Substitutions in a nanobody against a DNA gyrase inhibitor

Target, a DNA gyrase inhibitor from Eubacteriales: MVEESSFSHGVTLDALDNAGKLITVENLDSFTVIYERKKGNYHQLPLEWCRFIEKYEHLATEETLYMECTIDDPTITDEDHCMYDLCQTVSSEQLVLKKNEHILLQNFQGGKYAAYHFKGFSQFLFMVYQEIFCRWFSKTGNQLDERRPIFDIYRLVGEDGYMEIDICFPLK

Starting nanobody binder, numbered sequentially along the chain: QVQLVESGGGLVQAGGSLRLSCAASGSGGLIRGIGWYRQAPGKQRELVAAIILFSPIEYADSVKGRFTLSRDNAKNTVYLQMNSLKPEDTAVYYCNVRQLRDYWGQGTQVTVSS

Predicted starting complex, target first:
């Protein structure tokens, strides 16, 4: 085992700079989503997702994205009362097809986003927030736009907490 | 669209090992399944191993304990580690990504000699 104290200060700083390579800056157009607001703890999330995906499958295309927005901070709000939105992107063509359904829509304002490309187990998601807020903003000079939501784009999710998601932080 | 590039097939003696890889590129949509299927001559294509949306990794009974499916955190690549290979594992192995529809690789031949 190589001890940390044997490294030069320059070498240690270089090793710490690699975490930011999982973050890309994106410019997104504004988009509209179908959404359903859910209440309850995240243990029910896989079942809620399966129900949501099935319900709106007829409006899905190869370009459809599935997203989650957390509304309540689970560290402040009781876990069983946390609220979150399950979202599916929709085009204007698809909006015409839904006229006979009670479908809730919301618009996400476009602009500049930092996208953290997370692949790993959900228990390590806290590290994303630490990297963004404690290092990346300071290093790059970017600032969170508190007026737009943070949202997660779902790419792949297994049952045992493995996930591949893009966590999108709106930037000023 | 999704494009899949497979590698790692070949000829190996029984008891040996191979590692298949599949690099995926294309759409950023939700992956409902990603993994490997195989087709032996005269047989139907069958699941070998896949990550399934909200489900444990699924393995065919015939490969459980011998094959391991994994992903590269830095790239959109899926690997199939095949250990303790048997002649009955001889097949063309296909990478598969399922979104709204299935996408398939060209296939890579695995031949296990006795």
């Amino acid at each position: 085992m190589v001890e940390e104290s044997s490294f030069s200060h320059g070498v240690t700083l270089d090793a710490l700079d690699n975490a930011g390579k999982l973050i890309t800056v994106e410019n997104l157009d504004s988009f509209t989503v179908i959404y359903e607001r859910k209440k309850g703890n995240y243990h029910q999330l896989p079942l809620e997702w399966c129900r949501f995906i099935e319900k709106y499958e007829h409006l899905a295309t190869e370009e459809t994205l599935y997203m989650e927005c957390t509304i309540d901070d689970p560290t402040i709000t009781d876990e069983d009362h946390c609220m979150y939105d399950l979202c599916q992107t929709v085009s204007s063509e698809q909006l015409v097809l839904k006229k006979n359904e009670h479908i809730l829509l919301q618009n996400f304002q476009g602009g500049k986003y930092a996208a953290y490309h997370f692949k790993g187990f959900s228990q390590f998601l806290f590290m994303v927030y630490q990297e963004i807020f404690c290092r990346w903003f300071s290093k790059t000079g970017n600032q969170l736009d508190e007026r737009r939501p943070i949202f997660d784009i779902y790419r792949l999710v297994g049952e045992d907490g493995y996930m591949e998601i893009d966590i999108c932080f709106p930037l000023k | 669209q999704v494009q899949l590039v497979e590698s790692g097939g070949g000829l190996v003696q029984a008891g040996g090992s191979l590692r298949l890889s599949c690099a995926a590129s294309g759409s950023g949509g939700l992956i409902r399944g990603i993994g490997w299927y195989r087709q032996a001559p005269g047989k139907q294509r069958e699941l070998v191993a896949a990550i399934i949306l909200f489900s444990p990794i699924e393995y065919a009974d015939s490969v459980k304990g011998r094959f391991t499916l994994s992903r590269d955190n830095a790239k959109n690549t899926v690997y199939l580690q095949m250990n303790s290979l048997k002649p009955e594992d001889t097949a063309v192995y296909y990478c598969n990504v399922r979104q709204l529809r299935d996408y398939w690789g060209q296939g890579t031949q695995v031949t296990v000699s006795s």

All structures and binding effects described here come from computation, not measurement.

How would L30→V, I31→M and I34→K change the binder's engagement with the target? In its CDR1 loop, L30 rests against target Y66, Y154 and R155. I31 shares a backbone hydrogen bond with target R155 and, like I34, touches target L156.

Result: They are predicted to weaken engagement greatly, leaving no reliable pose. A shorter side chain at 30 or a charge beside target L156 could spoil the hydrophobic fit. The starting design remains the template, the best design so far, on which the next mutant is built.

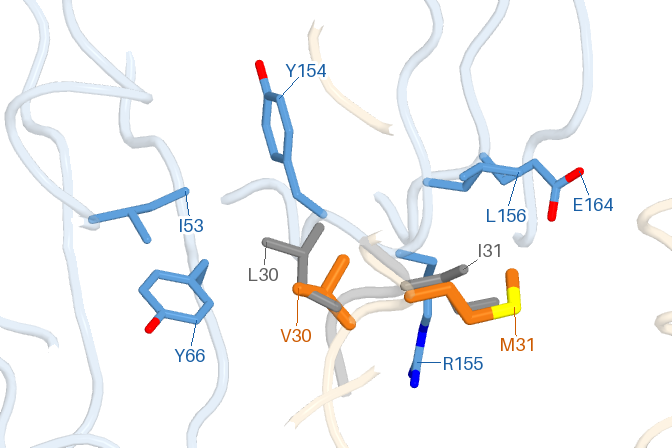
Binder L30→V and I31→M, laid onto the earlier pose near target Y66, Y154, R155 and L156, with old side chains gray, new ones orange and target residues blue. These views use one predicted model apiece and draw its polar contacts as dashes; the text goes by what most predictions agree on, which may be fewer bonds.

Does the G28→R, L100→R mutant enhance binding? Binder G28 in CDR1 hydrogen-bonds through its backbone to target R155, and L100 in CDR3 lies against target A60 and T61.

Result: Yes, it enhances predicted binding and becomes the template. R28 keeps the backbone bond despite nearing the like charge of target R155. R100 keeps leucine's contacts and adds a salt bridge to target E57 and hydrogen bonds to A60 and E62, while binder Q99, R101 and Y103 also gain contacts with E62. Binder S55 loses a backbone bond to target E159. Arginine plausibly suits this acidic patch, though either substitution may contribute.

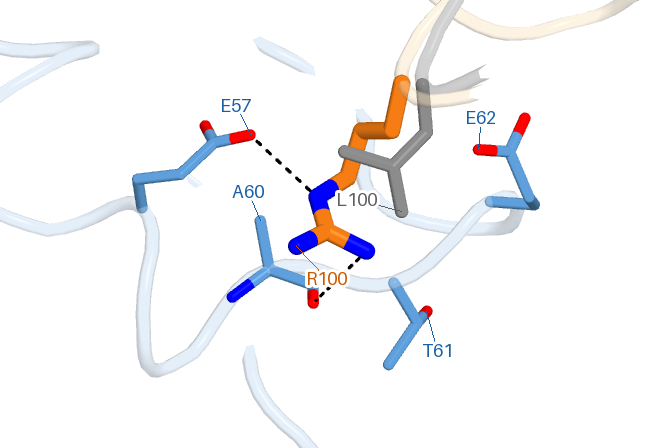
Binder L100→R with target E57, A60, T61 and E62.

What is the net effect on binding of G33→E? This CDR1 glycine has no steady contact with the target.

Result: A net gain is predicted, and E33 joins the template. It makes no steady contact either. Binder R28 no longer sits close to the charge of target R155, but the contacts do not clearly explain the gain.

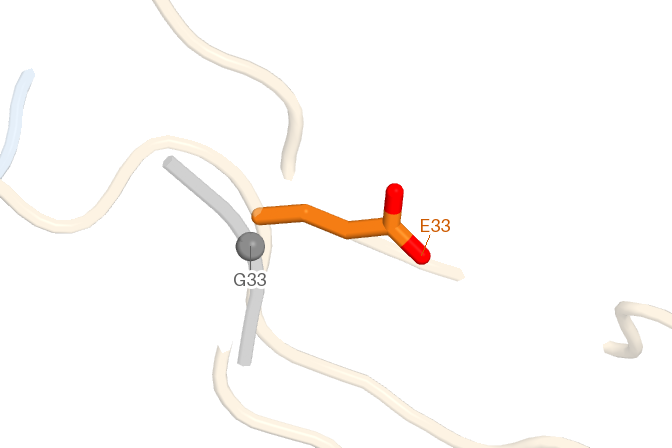
Binder G33→E, with no target residue close enough to draw.

How would R28→H, L30→P and R101→M change engagement? Binder R28 bonds through its backbone to target R155, L30 sits against target Y66, Y154 and R155, and R101 in CDR3 touches and hydrogen-bonds to target E62.

Result: Modelled engagement weakens sharply, with no dependable placement, so the template stays. Proline may distort CDR1, and two positive charges are lost, but these effects cannot be separated.

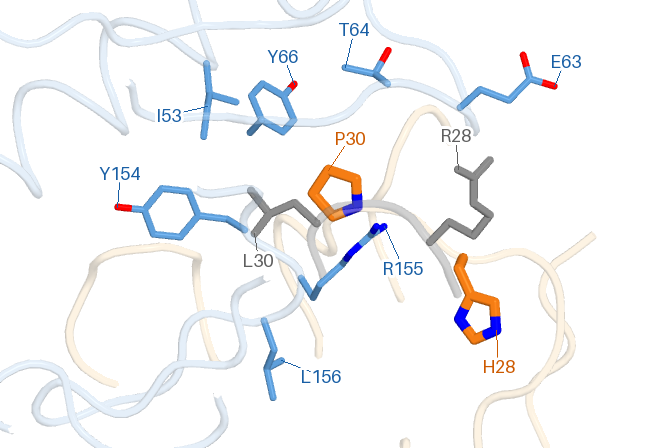
Binder L30→P and R28→H with target Y66, Y154 and R155.

Does the I51→V, F54→L mutant enhance binding? In CDR2, I51 only grazes target L156 and G158. F54 nestles against target P46, W49 and V157 and shares a backbone hydrogen bond with V157.

Result: No, it greatly reduces predicted binding and is set aside. V51 remains peripheral. L54 keeps the backbone bond but trades target W49 for C50, and binder L30 loses touch with target R155. The missing aromatic ring is a plausible cause, although two residues changed.

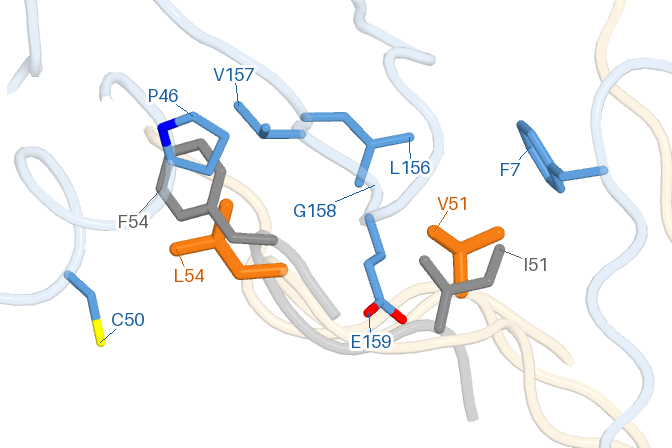
Binder F54→L and I51→V with target P46, C50, L156 and V157.

What is the net effect of L30→H, I57→A and R100→L? Binder L30 contacts target Y66, Y154 and R155, and I57 in CDR2 brushes target E159. R100 pairs with target E57 and engages A60, T61 and E62.

Result: A large net loss is predicted, with no credible pose, and the template is unchanged. Leucine cannot form arginine's salt bridge, and the more polar histidine may fit poorly against the target's tyrosines.

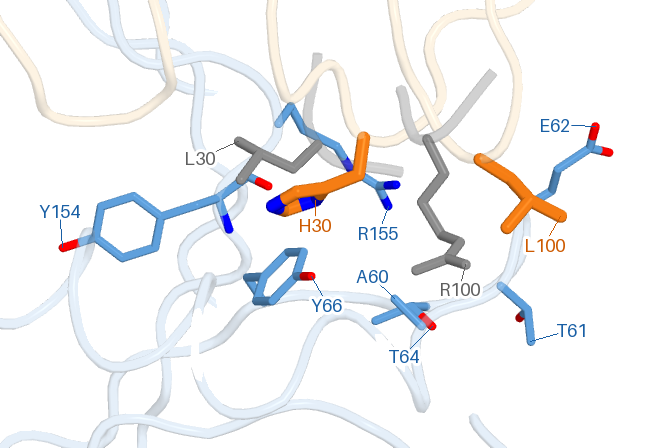
Binder R100→L and L30→H with target A60, T61, E62, Y66 and Y154.

How would G29→D, R100→K and Y103→L change engagement? Binder G29 in CDR1 skims target T64, L65, Y154 and R155. In CDR3, R100 bonds to target E57, A60 and E62, and Y103 touches and hydrogen-bonds to E62.

Result: They greatly weaken computed engagement and are dropped. The pose is too uncertain to read. Lysine keeps the charge but offers fewer hydrogen-bond donors, leucine lacks tyrosine's hydroxyl, and aspartate may crowd the glycine site.

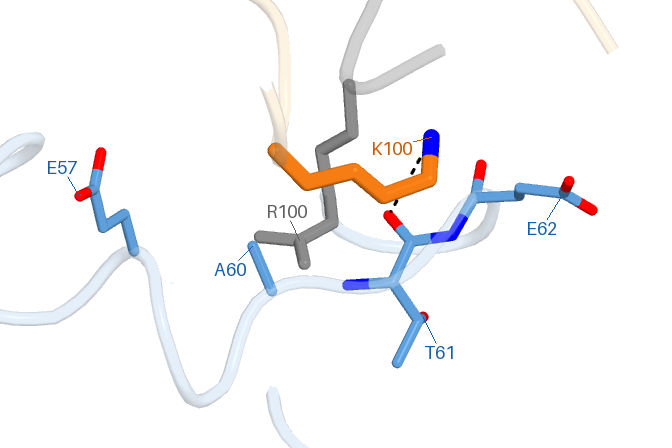
Binder R100→K with target E57, A60, T61 and E62.

Does F54→I alone enhance binding? The binder's phenylalanine lies against target P46, W49 and V157.

Result: No, predicted binding falls steeply, and F54 stays. Like leucine, isoleucine keeps the backbone bond to target V157 and touches C50 instead of W49. Binder Q99 and R100 lose bonds to target E62, while R28 gains contacts that include a salt bridge to target E26. This single substitution suggests that the pocket favors a ring able to reach target W49, and that hydrophobicity is not enough.

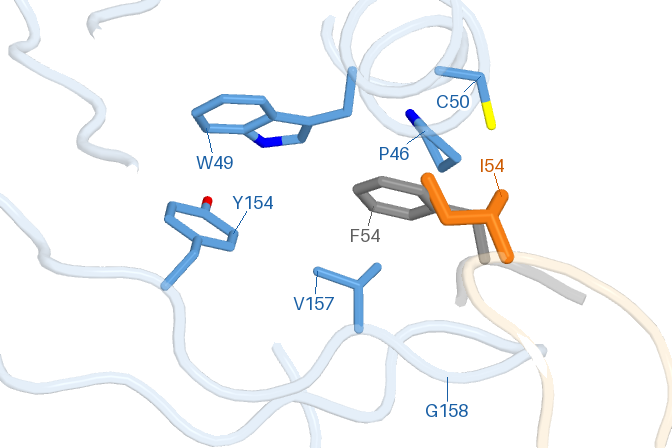
Binder F54→I with target P46, W49, C50 and V157.

What is the net effect of reverting R28→G? The binder's arginine holds target R155 only through a backbone hydrogen bond.

Result: A large net loss in predicted binding, so R28 is kept. Glycine makes the same bond, yet binder Q99, R100 and R101 all lose hydrogen bonds to target E62. Arginine evidently matters in this template, perhaps by steadying the loop or the overall pose, since its direct contact does not explain the difference.

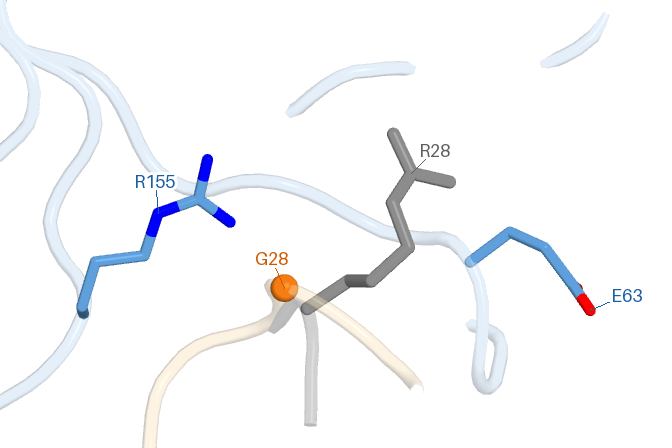
Binder R28→G with target E63 and R155.

How would S55→K change engagement? This CDR2 serine makes only glancing contact with target G158 and E159.

Result: It leaves predicted engagement about unchanged, and the template keeps serine. Lysine stays just as peripheral and forms no salt bridge with target E159. A nearby opposite charge seems to offer little unless the side chains meet.

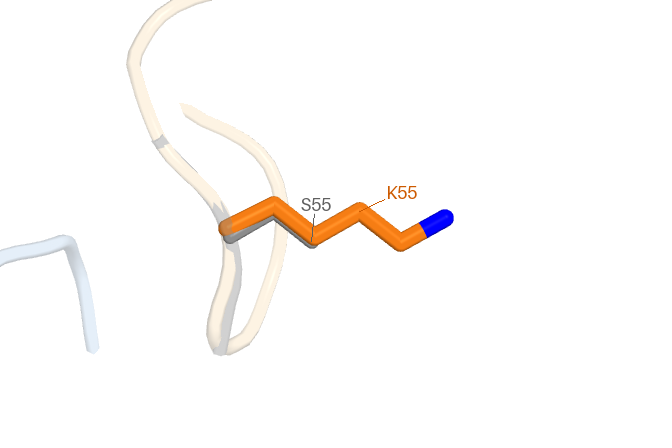
Binder S55→K, with no target residue near enough to show.

Does the S55→Y, P56→I mutant enhance binding? Both binder residues lightly touch target E159, and S55 also skims G158.

Result: No, it strongly reduces modelled binding, yields no settled pose and is discarded. Since lysine is tolerated at 55, length alone is an unlikely cause. Tyrosine's bulk or the loss of proline's constraint on CDR2 may be responsible.

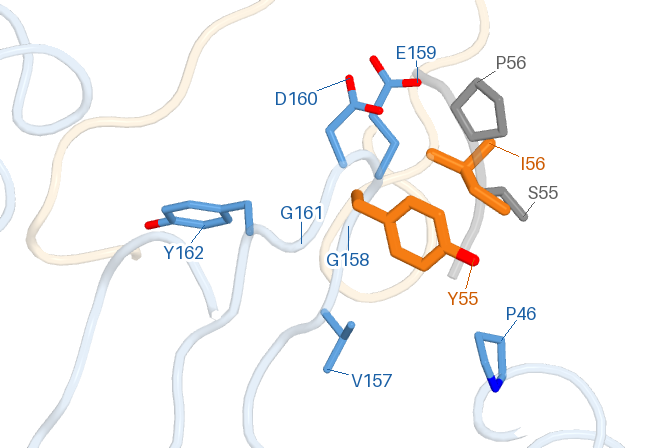
Binder S55→Y and P56→I, laid onto the earlier pose near target V157, G158 and E159.

What is the net effect of R32→L, L53→F and S55→A? In CDR1, R32 forms a salt bridge with target E57 and a hydrogen bond with Y66. In CDR2, L53 only brushes target I53 and V157, and S55 skims target G158 and E159.

Result: A net gain in predicted binding makes this the template. F53 settles against target W49, C50, I53 and V157, F54 reaches target L45, and A55 shares a backbone bond with target E159. L32 merely grazes target I53, and both it and R100 are left without a salt bridge to target E57. Better filling of the hydrophobic pocket probably outweighs those losses, though the three substitutions share the credit.

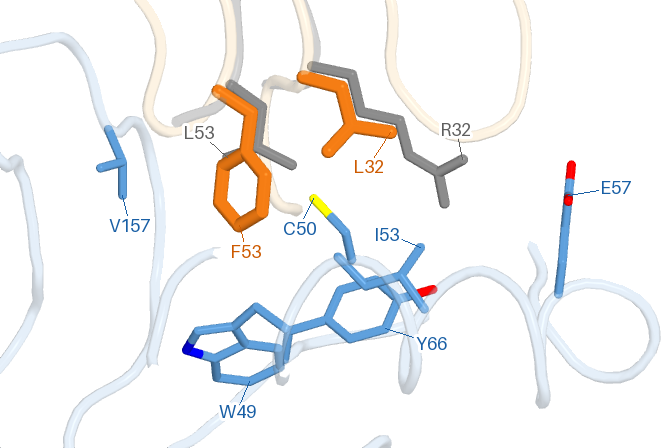
Binder L53→F and R32→L with target W49, C50, I53, E57, Y66 and V157.

How would F54→Y change engagement? Binder F54 now contacts target L45, P46, W49, Y154 and V157.

Result: Computed engagement stays about the same, and F54 is retained. Tyrosine keeps target P46, W49 and V157 but loses L45 and Y154, and the backbone bond to target E159 passes from binder A55 to I57. Unlike leucine and isoleucine, it preserves the ring against W49, which may be why it is tolerated.

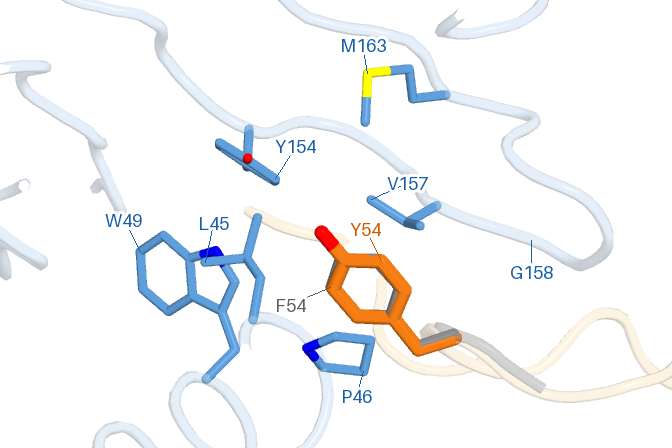
Binder F54→Y with target L45, P46, W49, Y154 and V157.

Does the R28→Y, F53→T, R100→K mutant enhance binding? Binder R28 bonds to target R155, F53 rests against target W49, C50, I53 and V157, and R100 touches target A60 and T61, hydrogen-bonding to the A60 backbone.

Result: No, it greatly reduces predicted binding, and the template holds. Y28 keeps the backbone bond, and K100 stays against target A60 and T61 while bonding to the E57 backbone instead. T53 hydrogen-bonds to target V157 but gives up W49, C50 and I53. The emptied pocket is a likely cause, though losing either arginine may also count.

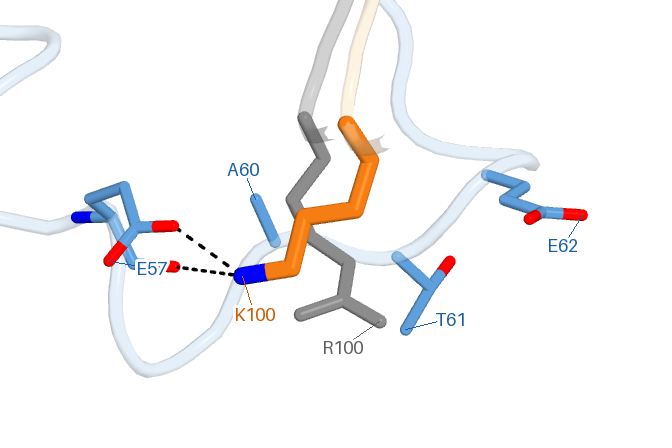
Binder R100→K with target E57, A60, T61 and E62.

What is the net effect of G29→L, F53→L and F54→W? Binder G29 skims target T64, L65, Y154 and R155, while F53 and F54 fill the pocket around target W49 and V157.

Result: A large net loss is predicted, with no trustworthy pose, and none is kept. Leucine at 53 made only slight contact earlier, tryptophan may be too large at 54, and position 29 may have little room for a side chain.

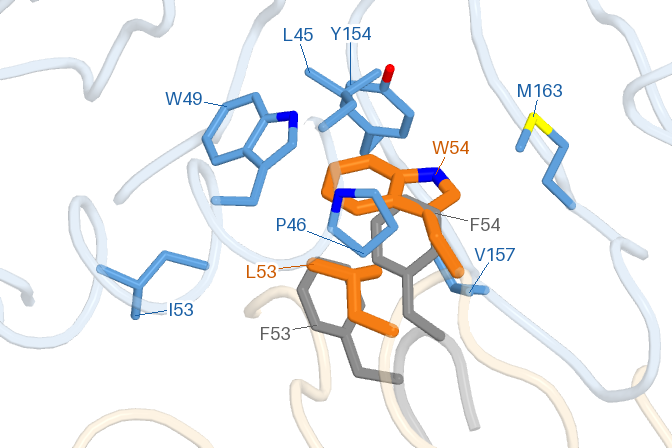
Binder F54→W and F53→L with target L45, P46, W49, I53 and V157.

How would L30→Y, I52→N and P56→H change engagement? Binder L30 lies against target Y66, Y154 and R155. In CDR2, I52 grazes target V157 and G158, and P56 grazes E159.

Result: They sharply weaken predicted engagement and are not adopted. The binder takes a different pose. Y30 touches target L65, Y66 and Y154 and bonds to the backbones of both tyrosines, while N52 and H56 drift toward target C50 and L47. The new bonds apparently cannot make up for displacing CDR2.

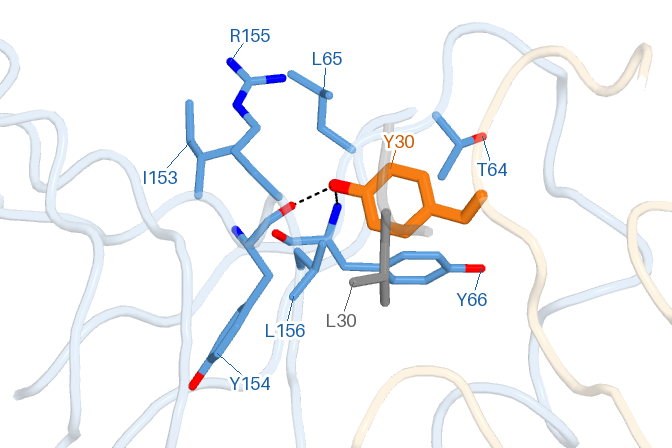
Binder L30→Y with target L65, Y66, Y154 and R155.

Does I51→W enhance binding? In this template, binder I51 sits against target F7.

Result: No, modelled binding drops greatly, so I51 stays. Tryptophan reaches target L156, G158 and Y162 instead of F7. Binder A55 and framework R71 lose backbone bonds to target E159 and S8, and F54 loses target Y154. The large ring probably pushes its neighbors out of position.

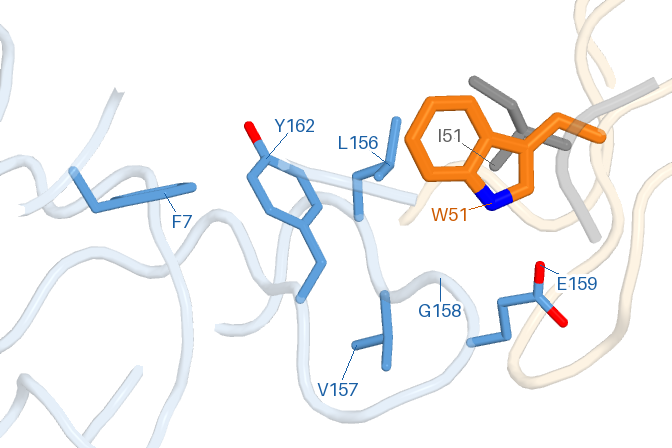
Binder I51→W with target F7, L156, G158 and Y162.

What is the net effect of R28→H and P56→Y? Binder R28 makes its backbone bond to target R155, and P56 lightly touches target E159.

Result: A large net loss in predicted binding, with no reliable placement, leaves the template as it is. Each position was also replaced in other mutants that fared badly, so either substitution could be responsible.

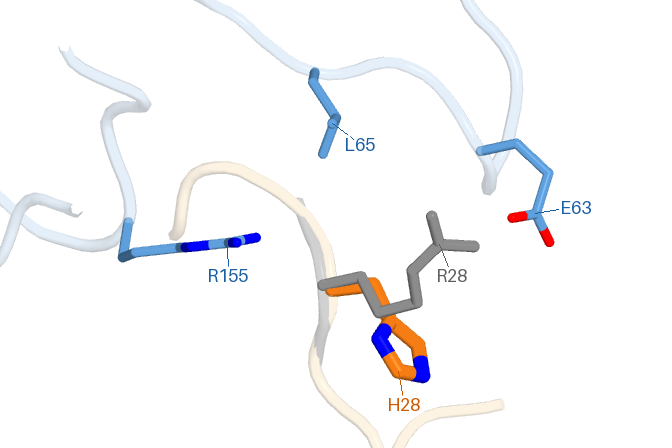
Binder R28→H, laid onto the earlier pose near target E63, L65 and R155.

The best design carries G28→R, R32→L, G33→E, L53→F, S55→A and L100→R. It has a confidently modelled interface and is predicted to bind far better than the start.

Final sequence: QVQLVESGGGLVQAGGSLRLSCAASGSRGLILEIGWYRQAPGKQRELVAAIIFFAPIEYADSVKGRFTLSRDNAKNTVYLQMNSLKPEDTAVYYCNVRQRRDYWGQGTQVTVSS

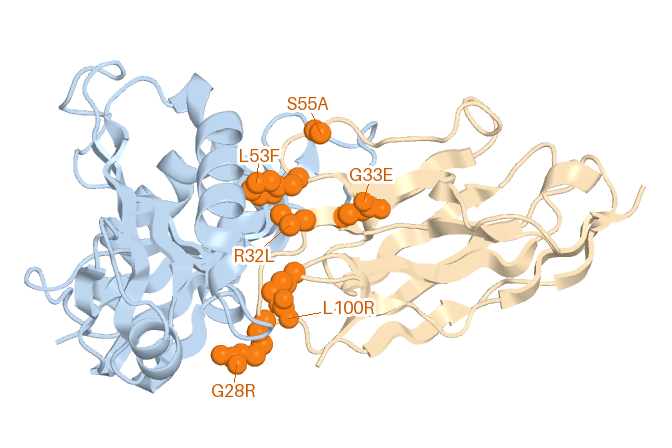
The final complex, with the target pale blue, the binder pale orange and the side chains that differ from the start as orange spheres.

The predictions favor two aromatic rings, binder F53 and F54, in the hydrophobic pocket around target W49 and V157. Tyrosine also serves at 54, while isoleucine does not. They favor L30 and I31 along target Y154 to L156, arginine at 28, and a moderate hydrophobic side chain at 51 against target F7. Glutamate at 33 helps for unclear reasons. In CDR3, R100, R101 and Y103 provide positive charge and hydrogen-bond donors for the target's A60 to E62 loop. Framework R71, never varied, pairs with target E164 and bonds to the backbone of target S6 and S8.

The predictions argue against glycine at 28, tryptophan at 51 and losing the ring at 54. Every mutant replacing G29, L30, P56 or R100 also fares much worse, but always alongside other substitutions, so keeping those residues is a more tentative preference.